# A nanobody against the DUF1273 domain-containing protein of Papillibacter cinnamivorans

The surface this nanobody covers on the DUF1273 domain-containing protein of Papillibacter cinnamivorans is mostly helical, with loop residues at its margins and a mixture of hydrophobic and charged side chains. Every structure and outcome described here is computed, and none comes from an experiment.

Target sequence: MNDKQKICCFSGHRPAKLSFGYDEEHPDCLRLKIRLLSLIDEMSKKGVTTFLTGMAQGVDIFAAEAVIDIRRTYPEDKIRLIAVIPYEGQADRWNEKYRERYFNILAKSDDVITLQHRYTDNCMLERDRYMVDSSAYLIAVYNGSKGGTKYTIDYAIKKGLDVTIINPNTLVRENIPPSILKDLTR

Starting nanobody (VHH) sequence: EVQLVESGGGVVQPGGSLRLSCAASGFRILFYPMSWVRQAPGKGPEWVSRIEGLDGTTYYADSVKGRFTISRDNSKNTLYLQMNSLRPEDTALYYCARWDFDTPEFWSSSQGTLVTVSS

The two are predicted to dock like this:
């Protein structure tokens, strides 16, 4: 089934770039997680059935858990989670709590795609390209800073995806004329 | 289209109870903060209660704490307000509202349901 139009991928910041950092009990973290649920529900209403996550700490993990929660609560939606792993050892250096969470999500995923065995300098970007190339939609949580999230947004726009960007602090959807995005990429 | 339809209002004596319902369509209430708001005759809107999306944490205005309970039934996509120990000052038009993330405010599409507490 060639159904790129039914696939949405995620991009977003690691905890260090989020206002609440690693404190997931913070109300702002709860609000971000609720916002991700609302966005996934919107995509489902557009016909999206498959969600791709890169499984990085932070937004990727929050999004994965949101998809799993919706799938459990509303099995009639028939949505799926696919984890796209840049290399086999992605979580090897994570603390025990985060590693346990990582593998629990993988066990609950409908599929896991591991792109390569060993780390290489570009493996994270290649994972991001793979997800964008497989998708018609991108949901990004982006604060304007340089890094992988910005790269993924730029790549998705070049590839013609339907890109939704939310500000991690206000949770408001940002409209992206090309001129505004170009300013953010400097 | 997002719609909210309230029901369950009526006339009740002081000390009585009512349960209000808010049927939601066009979105799933689990995924949004939801609230009850009331407007007494000749007054501005007053927030009553809120339930968060996701974990369902609840909050109440001081004037109703211990008397009112907000809840939801996700399978029926319906929000509730159980109102006990009603007082004349609880007389108001009650309506439910959904959080709109893009214009950060609670929004309602409906006219509400009237609660009158009188002897």
């Amino acid at each position: 089934m060639n159904d790129k139009q039914k696939i949405c991928c995620f991009s977003g910041h690691r905890p260090a770039k989020l206002s609440f950092g690693y404190d997931e009990e913070h109300p702002d973290c709860l609000r971000l997680k609720i916002r991700l649920l609302s966005l996934i529900d919107e995509m489902s209403k557009k016909g999206v059935t498959t969600f791709l996550t890169g499984m990085a700490q932070g937004v990727d993990i929050f999004a994965a858990e949101a998809v799993i929660d919706i799938r459990r609560t509303y099995p009639e939606d028939k949505i799926r989670l696919i984890a796209v792993i840049p290399y086999e050892g992605q979580a090897d250096r994570w603390n025990e709590k985060y590693r346990e969470r990582y593998f629990n999500i993988l066990a609950k995923s409908d599929d896991v795609i591991t792109l390569q065995h060993r780390y290489t300098d570009n493996c994270m970007l290649e994972r991001d390209r793979y997800m964008v190339d497989s998708s018609a939609y991108l949901i990004a949580v982006y604060n304007g800073s340089k890094g992988g999230t910005k790269y993924t947004i730029d790549y998705a726009i070049k590839k013609g995806l339907d890109v939704t960007i939310i500000n991690p602090n206000t949770l408001v959807r940002e409209n992206i004329p090309p001129s505004i995005l170009k300013d953010l990429t400097r | 289209e997002v719609q909210l339809v309230e029901s369950g209002g009526g006339v009740v004596q002081p000390g009585g109870s009512l349960r209000l319902s808010c049927a939601a369509s066009g979105f799933r209430i689990l995924f949004y903060p939801m609230s009850w708001v009331r407007q007494a005759p000749g007054k501005g809107p007053e927030w009553v209660s809120r339930i968060e999306g996701l974990d369902g944490t609840t909050y109440y205005a001081d004037s109703v704490k211990g008397r009112f309970t907000i809840s939801r039934d996700n399978s029926k996509n319906t929000l509730y307000l159980q109102m006990n120990s009603l007082r004349p000052e609880d007389t108001a038009l009650y309506y439910c509202a959904r959080w709109d993330f893009d214009t950060p405010e609670f929004w309602s599409s409906s006219q509400g349901t009237l609660v009158t507490v009188s002897s």

Numbering is sequential along each chain and follows no antibody scheme. In the starting model, binder R28, F31, Y32 and L54 lie against the face that includes target L37, S38, D41 and Y74. Binder F101, D102 and P104 cover target R35 and the loop from L171 to R173.

## The helical face and its margins

Trial 1 is G26->E + F31->D + F101->M. Binder G26 makes a backbone hydrogen bond to target K45, F31 rests on target L37, D41, I70 and Y74, and F101 lies against target R35 and L171. The prediction is greatly weakened binding relative to the start, which stays the best design so far. No reliable pose emerges. Putting a carboxylate beside target D41 is a plausible cost, but the mutations cannot be judged separately here.

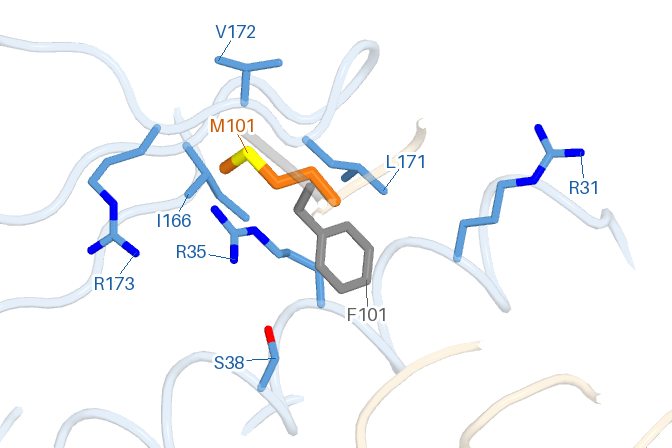
F101->M, with the variant laid onto the earlier pose, showing the old side chain in gray, the new one in orange and target residues including R35, S38 and L171 in blue. In every panel, a dashed line is a polar contact in that particular model; the text counts only contacts that most of the models share.

Trial 2, G53->V, adds a side chain where the binder only grazes target I34. It makes for a worse predicted binder than the start and is dropped. The valine does pack against I34, but binder P104 loses target V172. A branched side chain may be enough to nudge the nanobody out of register.

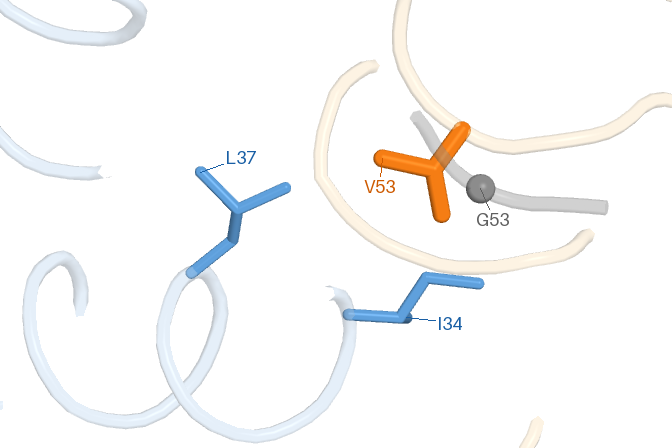
G53->V beside target I34 and L37.

Trial 3 is Y32->T + E52->K + L54->G. Binder Y32 sits on target S38, E52 brushes target I34, and L54 leans on target L37. Relative to the start, this variant is expected to bind far worse, and it is set aside. It cannot be placed with confidence. Trimming the tyrosine and leucine presumably costs packing, though the charge reversal could also contribute.

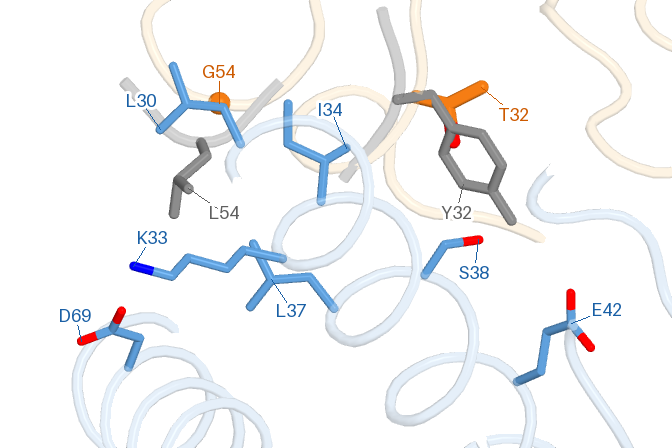
L54->G and Y32->T, with target I34, L37 and S38 among the residues drawn.

Trial 4, F101->I, changes only the ring that lies against target R35 and L171. It is predicted to leave a much poorer binder than the start, so F101 stays. There is no trustworthy pose to inspect. Since isoleucine is also hydrophobic, the likely requirement is the reach or flat face of the ring, which suits packing along an arginine.

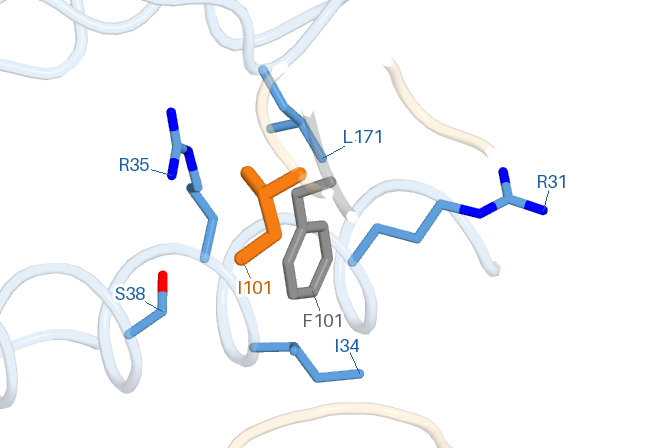
F101->I near target R35, S38 and L171.

Trial 5 is R28->F + D55->V + F101->T. Binder R28 forms salt bridges with target D41 and D77 and touches Y74, D55 skims target L30, and F101 covers target R35 and L171. In the model, the combination appears to impair binding severely, and the start is kept. The binder finds no convincing placement. Losing the ring at 101 could be enough, given trial 4, and losing the salt bridges may add to it.

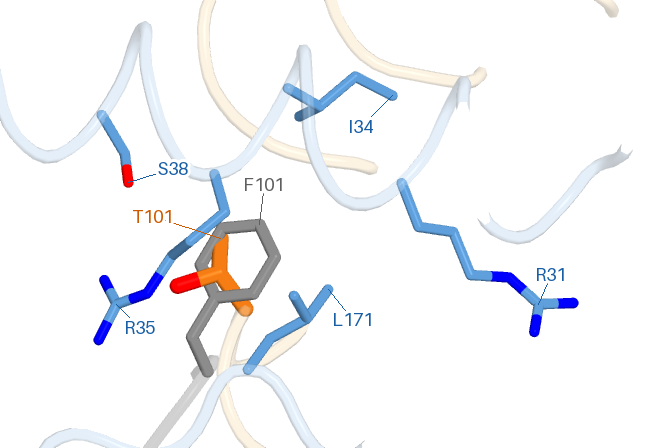
F101->T, with the variant laid onto the earlier pose, near target R35, S38 and L171.

Trial 6, F31->R, replaces the ring seated among target L37, D41, I70 and Y74. Computed binding is sharply weakened relative to the start, and the mutation is discarded. The pose is again uncertain. Although arginine could in principle pair with target D41, this largely nonpolar patch probably accommodates a charge poorly.

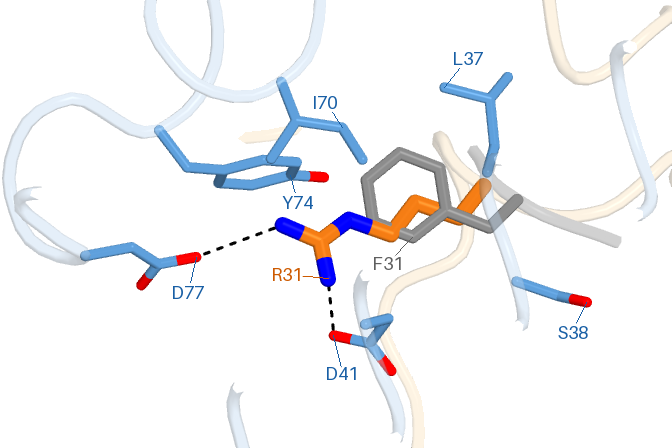
F31->R among target L37, D41, I70 and Y74.

## The edge around target Y74 and K45

Trial 7, L30->Y, enlarges a binder residue that only just reaches target T73 and Y74. It makes for a better predicted binder than the start and becomes the best design so far. The tyrosine packs against target L37, T73 and Y74. Elsewhere, binder E52 gains target L30 and I34, binder L54 gains target D69, and binder G26 gives up its hydrogen bond to target K45. The larger ring seems to fill space that leucine leaves open.

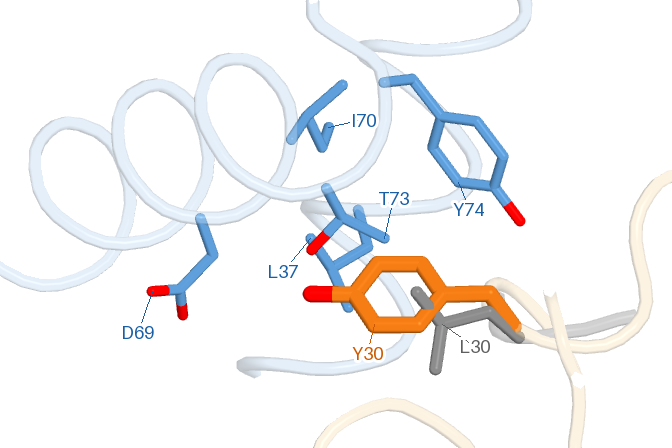
L30->Y beside target L37, T73 and Y74.

Trial 8, Y30->N, swaps that ring on target L37, T73 and Y74 for a small amide. Relative to the best design so far, it is predicted to bind worse, so Y30 is retained. Asparagine hydrogen-bonds to target Y74, but the ring's packing is gone, as are the contacts of binder E52 with target L30 and I34 and of binder D55 with target L30. The hydrogen bond apparently does not repay the lost surface.

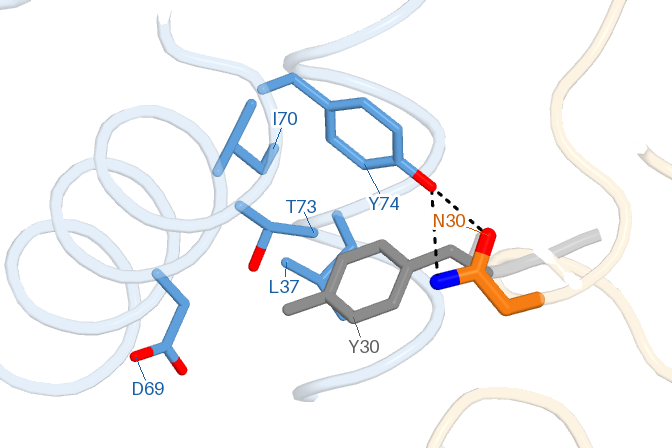
Y30->N beside target L37, T73 and Y74.

Trial 9 is R28->H + Y30->L + G53->A. Binder R28 pairs with target D41 and D77 and leans on Y74, Y30 covers target L37, T73 and Y74, and G53 hardly meets target I34. Together the mutations are predicted to give a better binder than the best design so far, and all three are carried forward.

Binder H28 packs against target D41 and Y74, makes a backbone hydrogen bond to D41, and hydrogen-bonds to K45 and D77. Binder L30 keeps only target Y74, while A53 and L54 settle onto target I34. The contacts that binder E52 and L54 gained in trial 7 disappear. The histidine's polar network, or a methyl group fitting where valine may have been too bulky, could outweigh the loss of the tyrosine, but neither is tested alone.

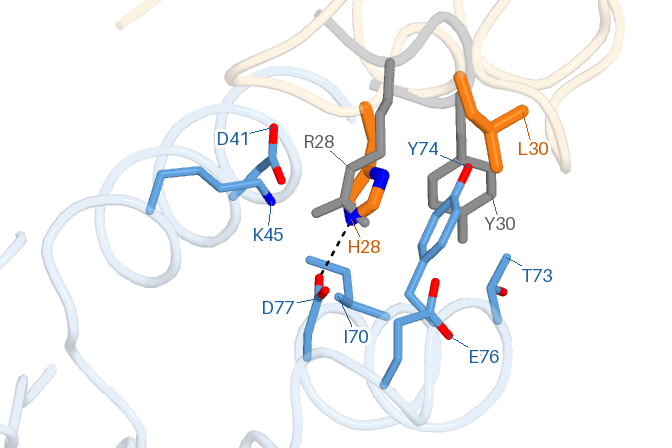
R28->H and Y30->L, with target D41, K45, Y74 and D77 among the residues drawn.

Trial 10, F27->K, alters a binder residue with only glancing contact to target D41 and K45. It appears to impair predicted binding badly, and the trial 9 design stands. No dependable pose results, and the old contacts do not explain so large an effect. The phenylalanine may support its own loop from within, or lysine may be repelled by target K45.

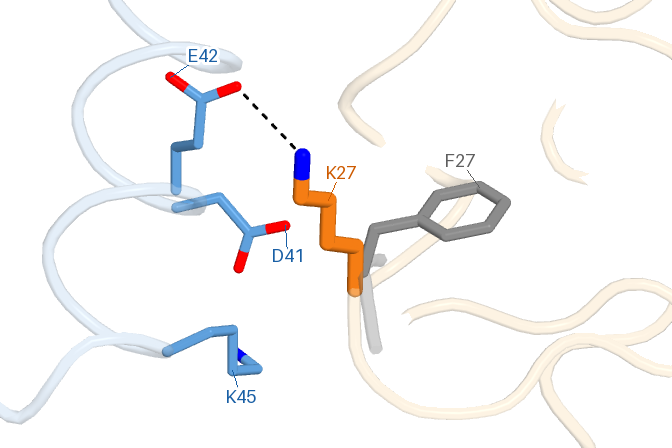
F27->K near target D41, E42 and K45.

## The arginine pair and the helix around target S38

Trial 11, D102->E, lengthens the binder aspartate that forms salt bridges with target R35 and R173, packs against R173 and hydrogen-bonds to its backbone. Predicted binding is weakened relative to the best design so far, and D102 stays. The glutamate loses this whole network and merely brushes target R31. The charge is the same, so the site seems to depend on exactly where the carboxylate sits.

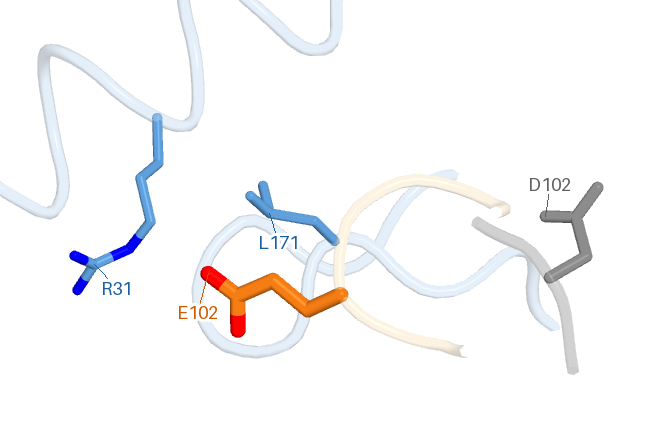
D102->E, with the old binder laid onto the new pose, near target R31 and L171.

Trial 12, Y32->H, puts a smaller ring in place of the one resting on target S38. It makes for a worse predicted binder than the best design so far and is not kept. Histidine still covers S38 and adds packing and a hydrogen bond with target D41, but binder F101 loses the contact it has by now made with S38. The tyrosine's bulk may help to seat that phenylalanine.

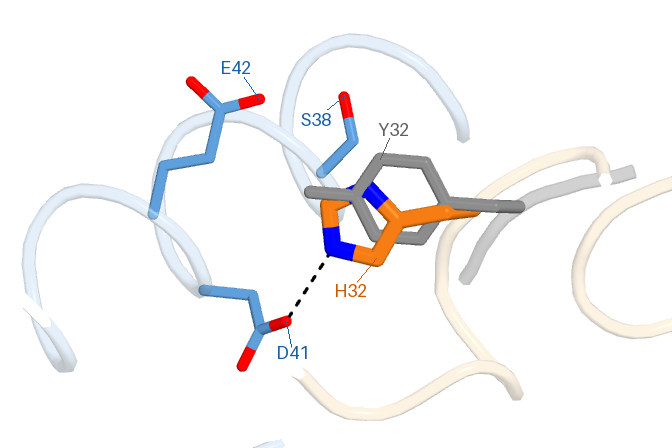
Y32->H beside target S38, D41 and E42.

Trial 13, Y32->N, removes the ring over target S38 altogether. Relative to the best design so far, it is expected to bind far worse, and Y32 remains. Asparagine hydrogen-bonds to S38, while binder F101 trades target S38 for L171. The order of tyrosine, histidine and asparagine suggests that broad ring packing matters more here than a new polar contact.

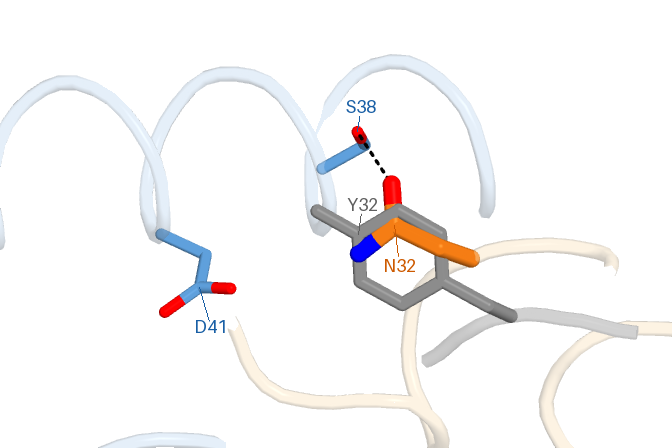
Y32->N beside target S38 and D41.

Trial 14, F31->Y, adds a hydroxyl to the ring lying on target L37, D41, I70 and Y74. It is predicted to give a better binder than the best design so far, and it is carried forward. Tyrosine touches the same residues, so the contacts do not account for the gain. It may preserve the aromatic fit while better suiting the polar rim of the patch.

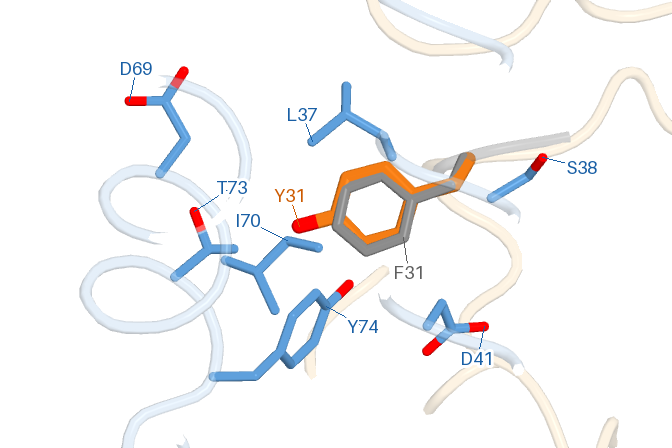
F31->Y among target L37, D41, I70 and Y74.

Trial 15, D102->Y, puts a neutral ring in place of the carboxylate held by target R35 and R173. In the model it appears to impair binding greatly compared with the best design so far, and it is rejected. Tyrosine spreads over target R35, I166, L171, V172 and R173. Binder H28 and Y31 gain packing with target K45 and S38 respectively, and binder Y32 gains a hydrogen bond to target D41. All this added contact apparently cannot replace the salt bridges and the backbone hydrogen bond.

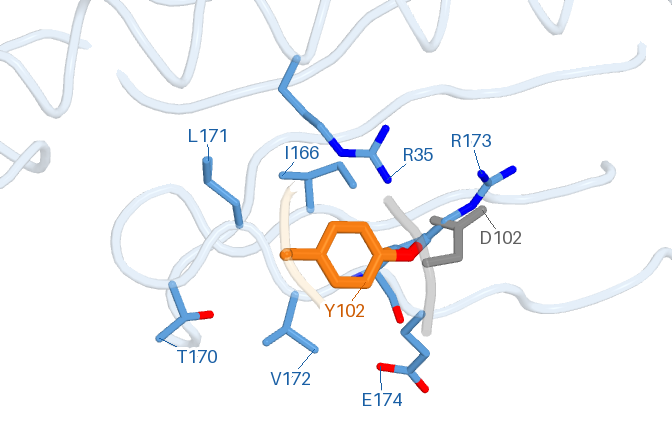
D102->Y, with the old binder laid onto the new pose, among target R35, I166, L171, V172 and R173.

## The interface as a whole

The best design overall is that of trial 14, which differs from the start by R28->H + F31->Y + G53->A. It is predicted to bind far better than the start, and its interface is modelled with confidence.

Final sequence: EVQLVESGGGVVQPGGSLRLSCAASGFHILYYPMSWVRQAPGKGPEWVSRIEALDGTTYYADSVKGRFTISRDNSKNTLYLQMNSLRPEDTALYYCARWDFDTPEFWSSSQGTLVTVSS

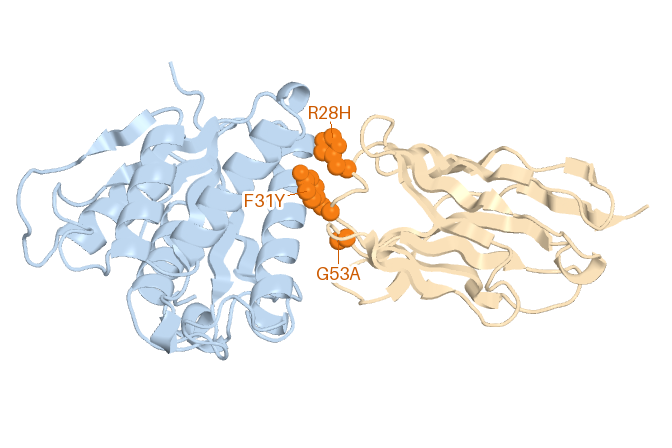
The whole final complex, with the target in pale blue, the binder in pale orange and the side chains that differ from the start as orange spheres.

The predictions favor a binder with aromatic rings on the helical face and a short acid at the arginine pair. Binder position 31 does best as tyrosine, ahead of phenylalanine, on target L37, D41, I70 and Y74. Position 32 prefers tyrosine over target S38, position 101 phenylalanine against target R35 and S38, and position 102 aspartate engaging target R35 and R173. Binder F27 is worth keeping despite its marginal contact.

Around this core, the predictions favor binder H28 among target D41, K45 and D77, together with A53 on target I34, though only as a combination. Binder L54 covers target I34 and L37 but is never varied alone. At binder position 30, tyrosine outranks leucine and asparagine in single changes, yet it is untested alongside H28 and A53.

They disfavor a charge at binder position 31, lysine at 27, valine at 53, smaller residues at 32, loss of the ring at 101, and a longer acid or a ring at 102. New contacts tend not to improve predicted binding when they come at the expense of the aromatic packing or the aspartate's salt bridges.